# Designing a minibinder against 6-carboxy-5,6,7,8-tetrahydropterin synthase

The target is bacterial 6-carboxy-5,6,7,8-tetrahydropterin synthase, an enzyme of queuosine biosynthesis.

Target sequence: MKLAKTYNFDAAHKLPDHESVHGHSYEVEIMLESHESGDYVVPMDEMDEVVKAAIAQVNNIYLNSIMKMPTMENIARWFWRELEDLPLVQITILRPSLKMRCIYDGKEKAPQ

Starting binder, 89 residues: GIRVELVHRDKVWDVLQVFLPNGLRFLVIVDKKARTAEVLQGNDGHRRVATRLSDDTVEVVNETAGETFYLIKEKDGYRVVSADDYYNQ

Predicted starting complex, target first:
């Protein structure tokens, strides 16, 4: 059984190839999975407590303060690490203004 | 009270993190080339507007609450000045 929920945050960043500071709205979809029979994948209040704590770390900040290259890919990787205690199977970062999604499932080669 | 931190500075940009007493935070982005300032809004439903009054002064108005404060540029950061203190100088 899979359960997904979307959260929002706003943040600013500066990427080297643009040389401008820009603010963006982000949507973050958190997808959890359980193979157990039960009434819940994870109770909603428990999911919200953990995910909203992660959101609070990035909401309304300058993202370059916590990651060198704040791309949607690296934001997804940051949430993947931050939410490791949840039965997480997918993170989607969406920028509504671009209608662009970054979908991350934790399956990648280690950096060389 | 209200606190401010300079989180990034280069030739064009000053990026300011504002902390409110209630735990909310937001950014003020100063474009020194265009001579403008902008608020990246928080999610408290309040509308805030920043205006660059001079090279050294940014006015921040909370239009929803009817509150104003000033950010005064210093060598290594900014300081927060209440509306009362700003107009009583």
């Amino acid at each position: 059984m899979k359960l997904a929920k979307t959260y929002n945050f706003d943040a600013a960043h500066k990427l080297p190839d643009h040389e401008s500071v820009h603010g963006h709205s982000y949507e973050v979809e958190i997808m959890l999975e359980s193979h157990e029979s039960g009434d819940y994948v994870v109770p909603m209040d428990e999911m919200d407590e953990v995910v909203k704590a992660a959101i609070a770390q990035v909401n309304n900040i300058y993202l370059n303060s916590i990651m060198k290259m704040p791309t949607m890919e690296n934001i997804a990787r940051w949430f993947w690490r931050e939410l490791e205690d949840l039965p997480l199977v997918q993170i989607t970062i969406l920028r509504p203004s671009l209608k662009m999604r970054c979908i991350y499932d934790g399956k990648e080669k280690a950096p060389q | 009270g209200i606190r401010v931190e300079l989180v990034h500075r280069d030739k064009v940009w000053d990026v300011l993190q504002v902390f409110l007493p209630n735990g909310l935070r937001f950014l003020v982005i100063v474009d020194k080339k265009a001579r403008t300032a902008e608020v990246l809004q928080g999610n408290d439903g309040h509308r805030r507007v920043a205006t660059r009054l001079s090279d050294d002064t940014v006015e921040v108005v909370n239009e929803t609450a009817g509150e104003t404060f000033y950010l005064i540029k210093e060598k290594d950061g900014y300081r927060v000045v209440s509306a009362d203190d700003y107009y009583n100088q």

The site on the target includes strand residues Asp10, Ala11, Ala12 and Gly23, loop residues Lys14, Glu19 to Val21 and Asn59 to Tyr62, and helical residues Ala56 to Val58 and Ser65. The binder meets it mainly with its first three strands and nearby loops.

All structures and outcomes here are computer predictions of binding, with nothing measured in the laboratory. Each mutant is built from the current lead, the best design so far, and compared with it.

## 1. His8→Val

His8, on the binder's first strand, rests against the target's Tyr62. With valine here, predicted affinity falls sharply, and the starting design remains the lead. The mutant cannot be placed reliably on the target. A short, branched side chain probably makes a poor substitute for a flat ring beside the tyrosine.

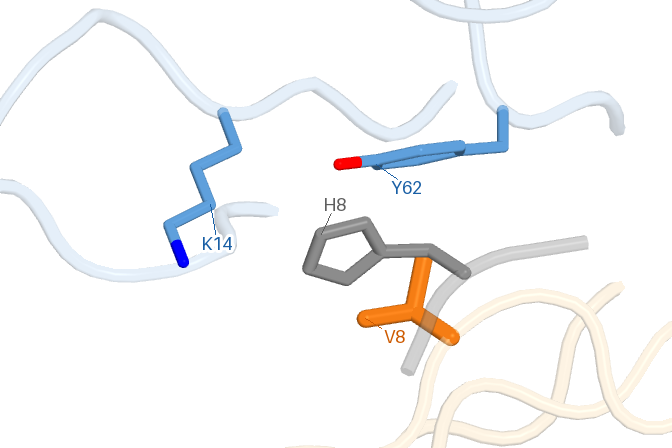
His8→Val near the target's Lys14 and Tyr62, with the old side chain gray, the new one orange and target residues blue, as in all close-ups. The close-ups each come from a single predicted structure, whose polar contacts are dashed; the text goes by what most predictions agree on, which may be fewer bonds.

## 2. Trp13→Asp

Trp13, on the binder's second strand, lies against the target's Ser20 and Val21 and hydrogen-bonds to the backbone of its Glu19. The mutant is predicted to bind better and becomes the current lead.

Aspartate keeps the packing but hydrogen-bonds to the Val21 backbone instead. The binder's Val12 now meets target Glu19 and Ser20, and its Lys33 forms a salt bridge with Glu19, although its Arg25 leaves target Ile61. A small hydrogen-bond acceptor may let this target loop settle closer.

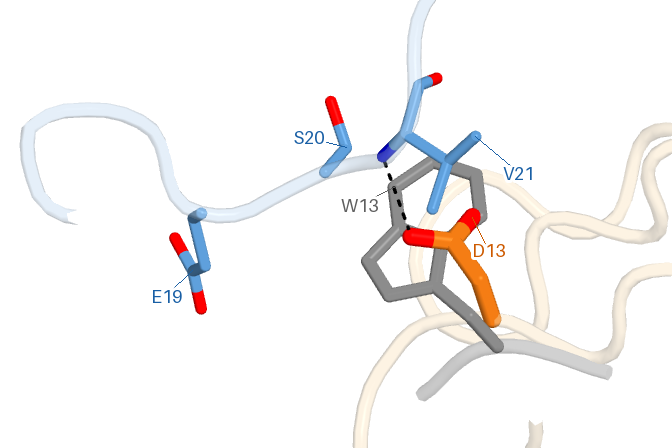
Trp13→Asp beside the target's Glu19, Ser20 and Val21.

## 3. Glu67→Lys

Glu67, on the binder's seventh strand, has no lasting contact with the target. Reversing its charge leaves predicted affinity about the same, and the mutation is not kept. Lysine finds no partner either, which probably explains the indifference.

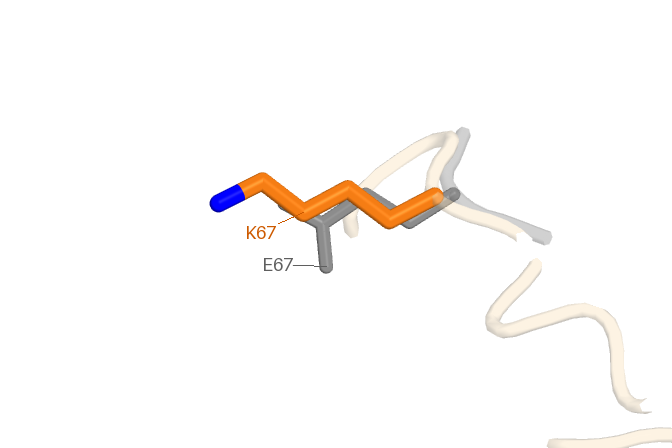
Glu67→Lys, with no target residue close enough to draw.

## 4. Ala34→Glu

Ala34 sits in a binder loop, clear of the target. The mutant comes out level in the prediction, so the lead stands. Glutamate also stays out of the interface, where its added length and charge seem to matter little.

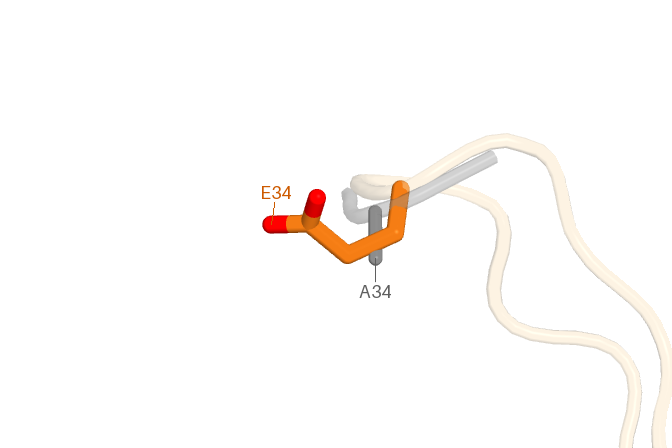
Ala34→Glu, with no target residue in drawing range.

## 5. Asp13→Met

The binder's Asp13 contacts the target's Ser20 and Val21 and hydrogen-bonds to the Val21 backbone. The methionine mutant is expected to be a much weaker binder, and aspartate stays.

Packing survives, but the hydrogen bond goes, and binder Val12 loses target Glu19 and Ser20. A hydrogen bond from binder His8 to target Tyr62 and renewed contact between binder Arg25 and target Ile61 do not compensate. Alongside tryptophan, this suggests that the loop favors a compact polar partner over hydrophobic bulk.

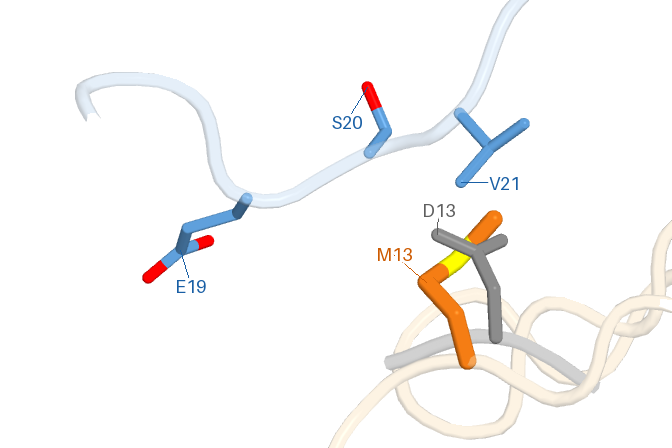
Asp13→Met beside the target's Glu19, Ser20 and Val21.

## 6. Leu27→Asp

Leu27, on the binder's third strand, nestles against the target's Asn60 and Ile61. Aspartate is predicted to diminish binding severely and is discarded. No dependable bound structure emerges. Losing leucine's nonpolar surface is a likely cause, and putting a charge beside isoleucine may add to the cost.

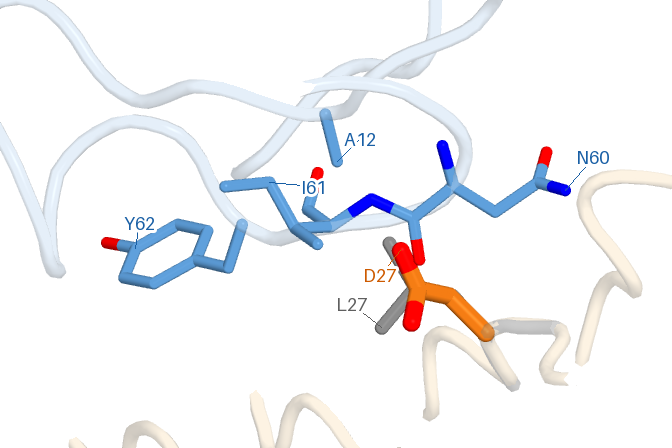
Leu27→Asp, laid onto the earlier design's pose, with the target's Ala12, Asn60, Ile61 and Tyr62.

## 7. His8→Leu

Leucine replaces the binder's histidine that leans on target Tyr62. This mutant comes out behind in the prediction and is set aside. Leucine still reaches the tyrosine, perhaps explaining why it costs less than valine did. Neither aliphatic residue matches histidine, so the ring's shape or polarity probably matters.

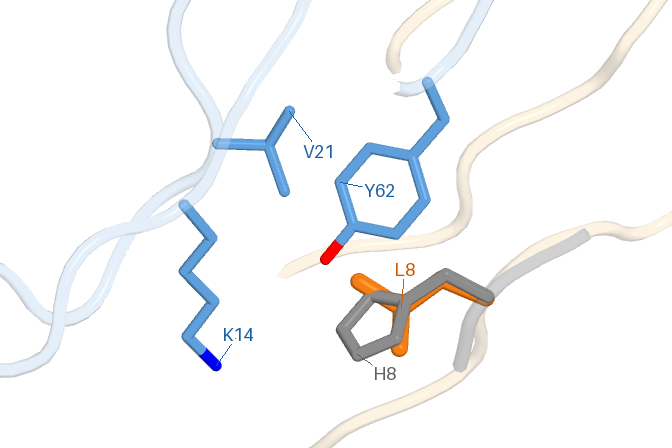
His8→Leu with the target's Lys14, Val21 and Tyr62.

## 8. Arg25→Leu

Arg25, on the binder's third strand, hydrogen-bonds to the backbone of the target's Ala56 and Asn59, while its own backbone bonds to target Asn60. Predicted affinity falls with leucine, so arginine is retained.

Leucine preserves the Asn60 bond and lies against that residue, but the bonds to Ala56 and Asn59 disappear. Arginine's long reach and hydrogen-bond donors probably suit the backbone carbonyls at the end of this target helix.

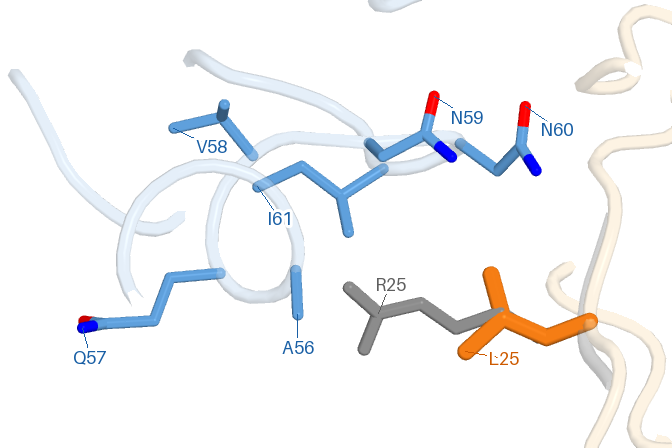
Arg25→Leu beside the target stretch from Ala56 to Ile61.

## 9. Leu27→Ala

Alanine trims the binder's Leu27, which contacts target Asn60 and Ile61, to a methyl group. The mutant is predicted to bind far worse and is dropped. As with aspartate, its placement on the target is uncertain. Since alanine adds no charge, the shared problem appears to be the loss of hydrophobic bulk.

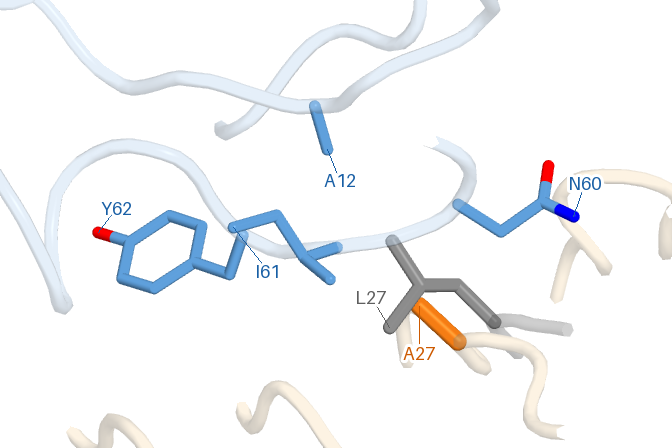
Leu27→Ala with the target's Ala12, Asn60, Ile61 and Tyr62.

## 10. Phe26→Met

Phe26, on the binder's third strand, only grazes target Asn60. The prediction hardly moves with methionine, and the lead is unchanged. Contact remains marginal, though binder His8 gains a hydrogen bond to target Tyr62. Neighboring side chains on a strand point in opposite directions, so this one probably faces away from the surface that Arg25 and Leu27 present.

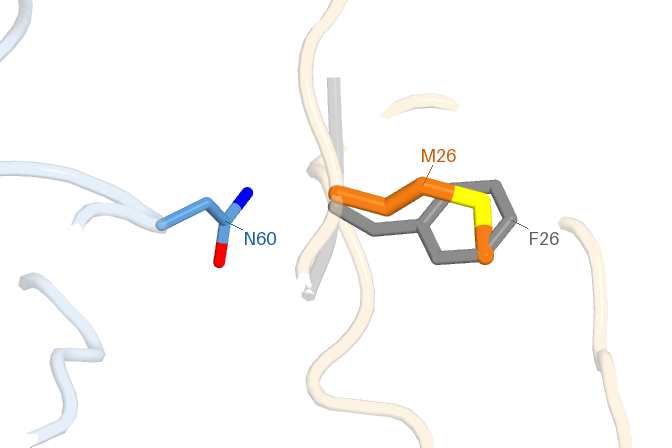
Phe26→Met near the target's Asn60.

## 11. Arg25→Gln

Glutamine replaces the binder arginine that bonds to the backbone of target Ala56 and Asn59 and, through its own backbone, to target Asn60. The result is expected to be a weaker binder and is not carried forward.

Of these bonds, only the one to Asn60 survives, although binder Gly42 adds a backbone bond to that same residue. Polarity alone seems insufficient: like leucine, glutamine lacks arginine's length and positive charge.

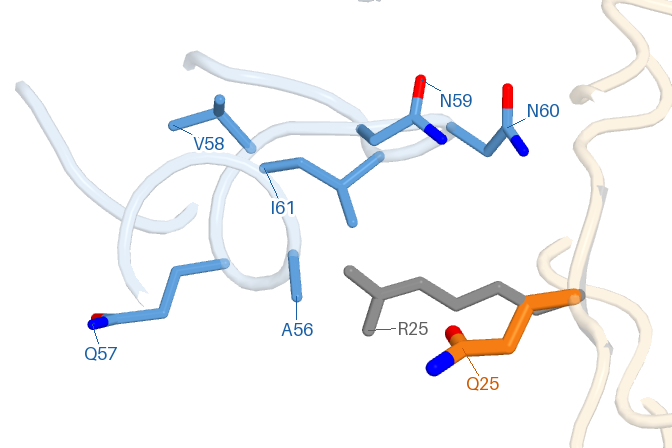
Arg25→Gln beside the target stretch from Ala56 to Ile61.

## 12. Asp31→Asn

Asp31, on the binder's third strand, brushes the target's Ser20. Asparagine is predicted to boost binding, and this mutant becomes the current lead.

The Ser20 contact stays faint, while binder Arg25 regains target Ile61. These contacts do not clearly explain the gain. Removing a negative charge near the target's Glu19 loop may ease repulsion.

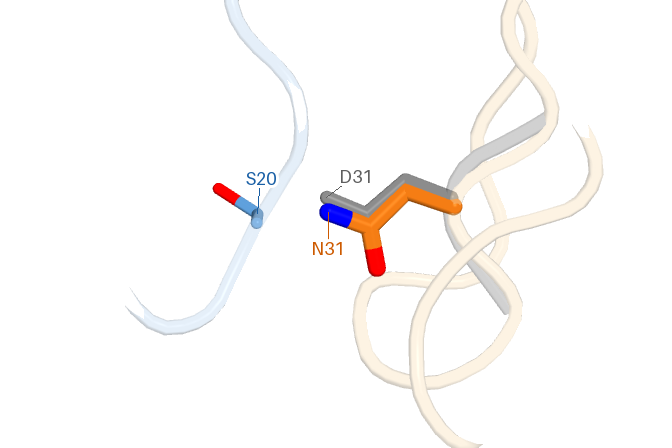
Asp31→Asn near the target's Ser20.

## 13. Glu59→Arg

Glu59, on the binder's sixth strand, makes no sustained contact with the target. Predicted binding is essentially unchanged with arginine, which is not adopted. The new side chain also lacks a target partner, so charge here appears unimportant.

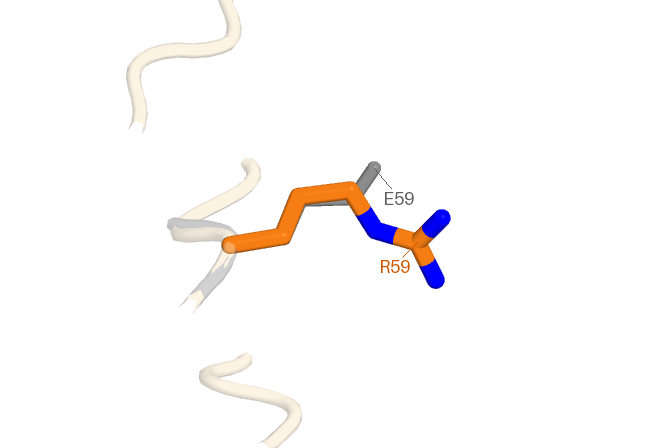
Glu59→Arg, with no target residue near enough to show.

## 14. Val12→Arg

Val12, in a binder loop, sits against the target's Glu19 and Ser20. The arginine mutant is predicted to bind worse, so valine stays.

Arginine keeps the packing and adds both a salt bridge to Glu19 and a hydrogen bond to its backbone. However, binder Lys33 loses its own bridge to that glutamate. The mutation probably just trades one ion pair for another, at the cost of ordering a long, flexible side chain.

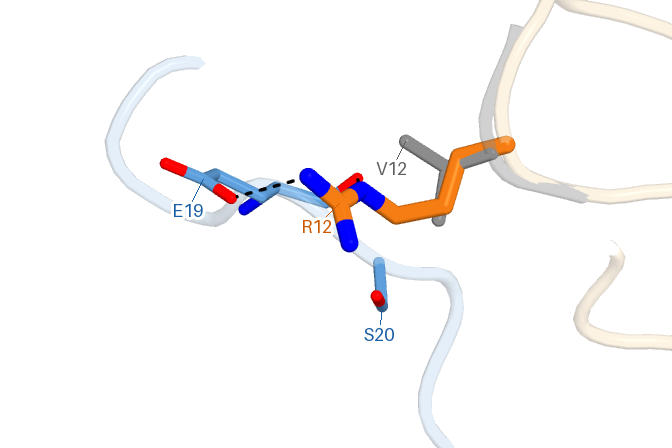
Val12→Arg beside the target's Glu19 and Ser20.

## 15. Gly42→Ser

Gly42, in a binder loop, lies at the fringe of target Asn60. Serine neither raises nor lowers predicted affinity appreciably, and the lead stands. Contact is still slight, suggesting that there is room for a small side chain but no useful partner for the hydroxyl.

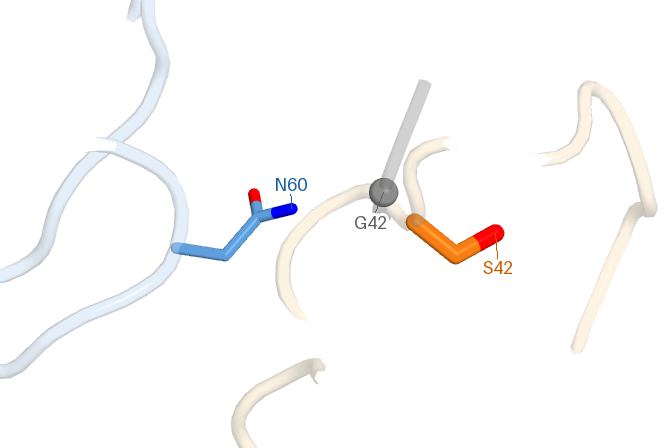
Gly42→Ser near the target's Asn60.

## 16. Val15→Ala

Val15, on the binder's second strand, touches both Val21 and Tyr62 of the target. Alanine is predicted to diminish binding and is not kept.

It holds neither contact, and binder Leu40 loses target Asp10 and Ala11. Binder His8 gains a hydrogen bond to Tyr62, and binder Asp13 a salt bridge to target Lys14. These apparently cannot replace nonpolar packing between the two target loops.

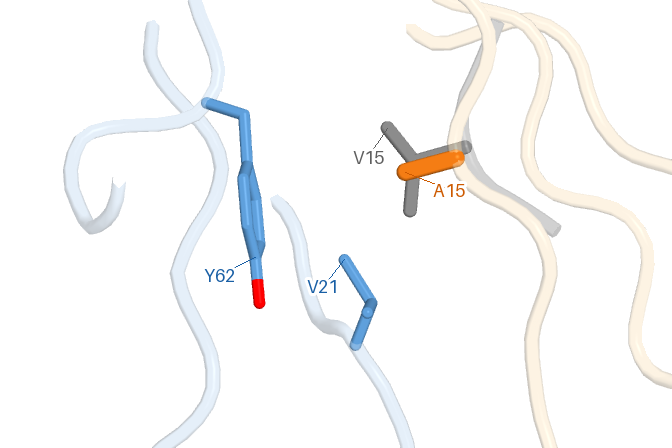
Val15→Ala with the target's Val21 and Tyr62.

## 17. Val7→Thr

Val7, on the binder's first strand, presses against target Tyr62. Predicted affinity falls with threonine, leaving the lead in place. Threonine only skims the target's Tyr62 and Ser65, and binder Arg25 loses target Ile61. Because valine and threonine are similar in shape, the likely cause is exchanging a methyl for a hydroxyl beside the aromatic ring.

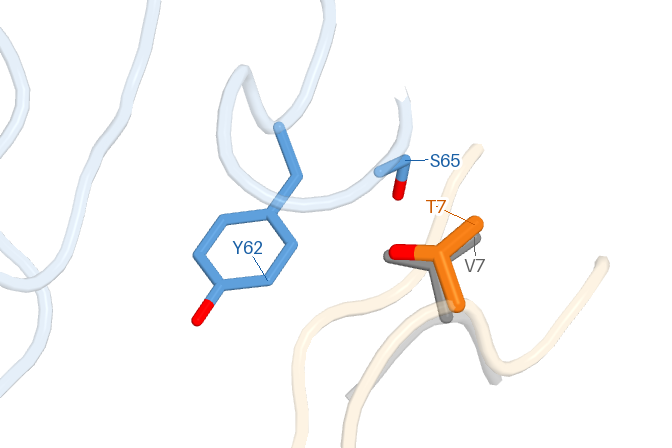
Val7→Thr near the target's Tyr62 and Ser65.

## 18. Gly42→Pro

Proline replaces the binder's loop glycine that lightly touches target Asn60. This mutant comes out ahead in the prediction and becomes the current lead.

Proline itself makes little contact. Elsewhere, binder Leu27 reaches target Tyr62, and binder Asn43 hydrogen-bonds to target Asp10, which binder Leu40 no longer touches. Since serine made no difference, the benefit plausibly comes from proline holding the loop in a favorable shape.

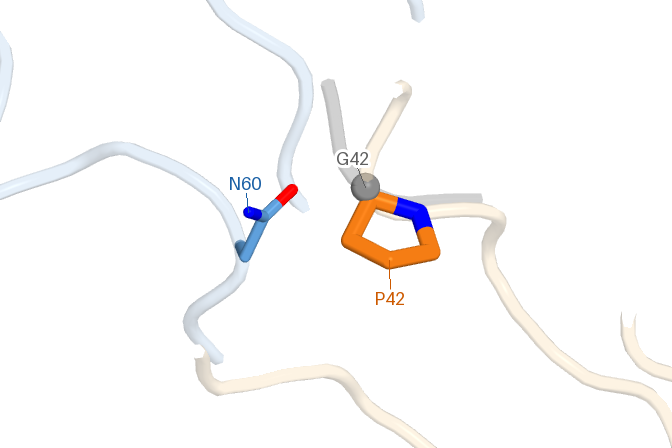
Gly42→Pro near the target's Asn60.

## 19. Gln17→Met

Gln17, on the binder's second strand, hydrogen-bonds to the backbone of target Asn60. The methionine mutant is expected to be a weaker binder, and glutamine is retained. Methionine gives up the bond and lies against target Ile61, while binder Arg25 loses its contact there. The new packing seems a poor exchange for satisfying a polar backbone group.

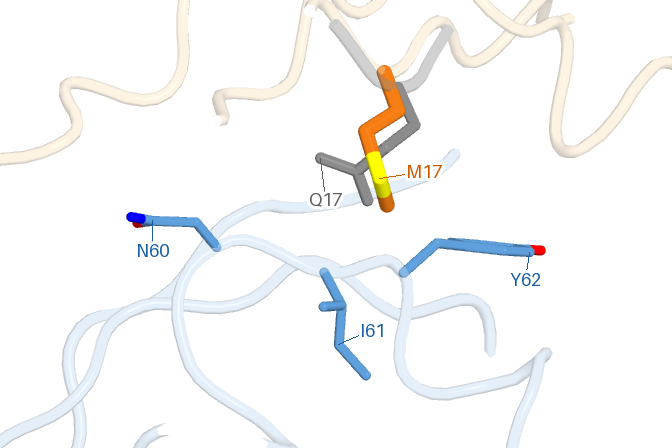
Gln17→Met with the target's Asn60, Ile61 and Tyr62.

## What this target wants from a binder

The best design carries Trp13→Asp, Asp31→Asn and Gly42→Pro. It is predicted to bind far better than the starting design, and its interface is modelled with confidence.

Final binder: GIRVELVHRDKVDDVLQVFLPNGLRFLVIVNKKARTAEVLQPNDGHRRVATRLSDDTVEVVNETAGETFYLIKEKDGYRVVSADDYYNQ

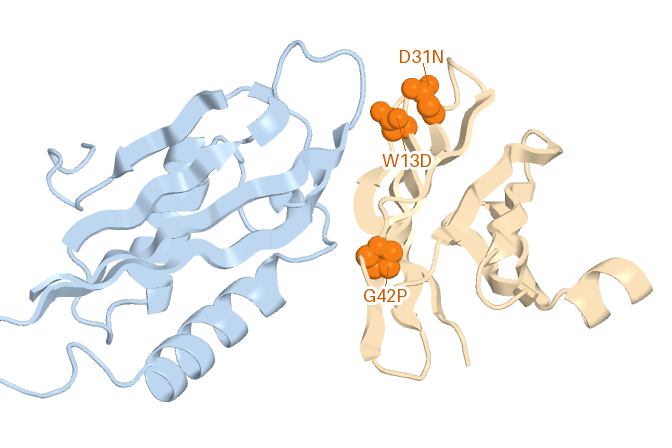
The final complex, with the target pale blue, the binder pale orange and side chains that differ from the start as orange spheres.

The predictions favor a hydrophobic center. Binder position 27 needs leucine-like bulk against the target's Ala12, Asn60, Ile61 and Tyr62. Valines at binder positions 7 and 15 and histidine at 8 suit target Tyr62, with Val15 also reaching target Val21. The binder's Ile29 and Leu40 add packing, and its Asp10 pairs with target Lys14, but these were never mutated.

Around that center, the predictions favor side chains that hydrogen-bond to the target's backbone: compact Asp13 to Val21, Gln17 to Asn60, and long Arg25 to Ala56, Gln57 and Asn59. They also prefer valine to arginine at binder position 12, neutral asparagine at 31 and rigid proline at 42.

The changes to avoid, by these predictions, are shrinking the central nonpolar side chains or making them polar, replacing His8 with an aliphatic residue, trading backbone hydrogen bonds for hydrophobic contact, and adding a charge that competes with an existing salt bridge. The substitutions tried at binder positions 26, 34, 59 and 67, with little or no target contact, leave predicted binding about the same.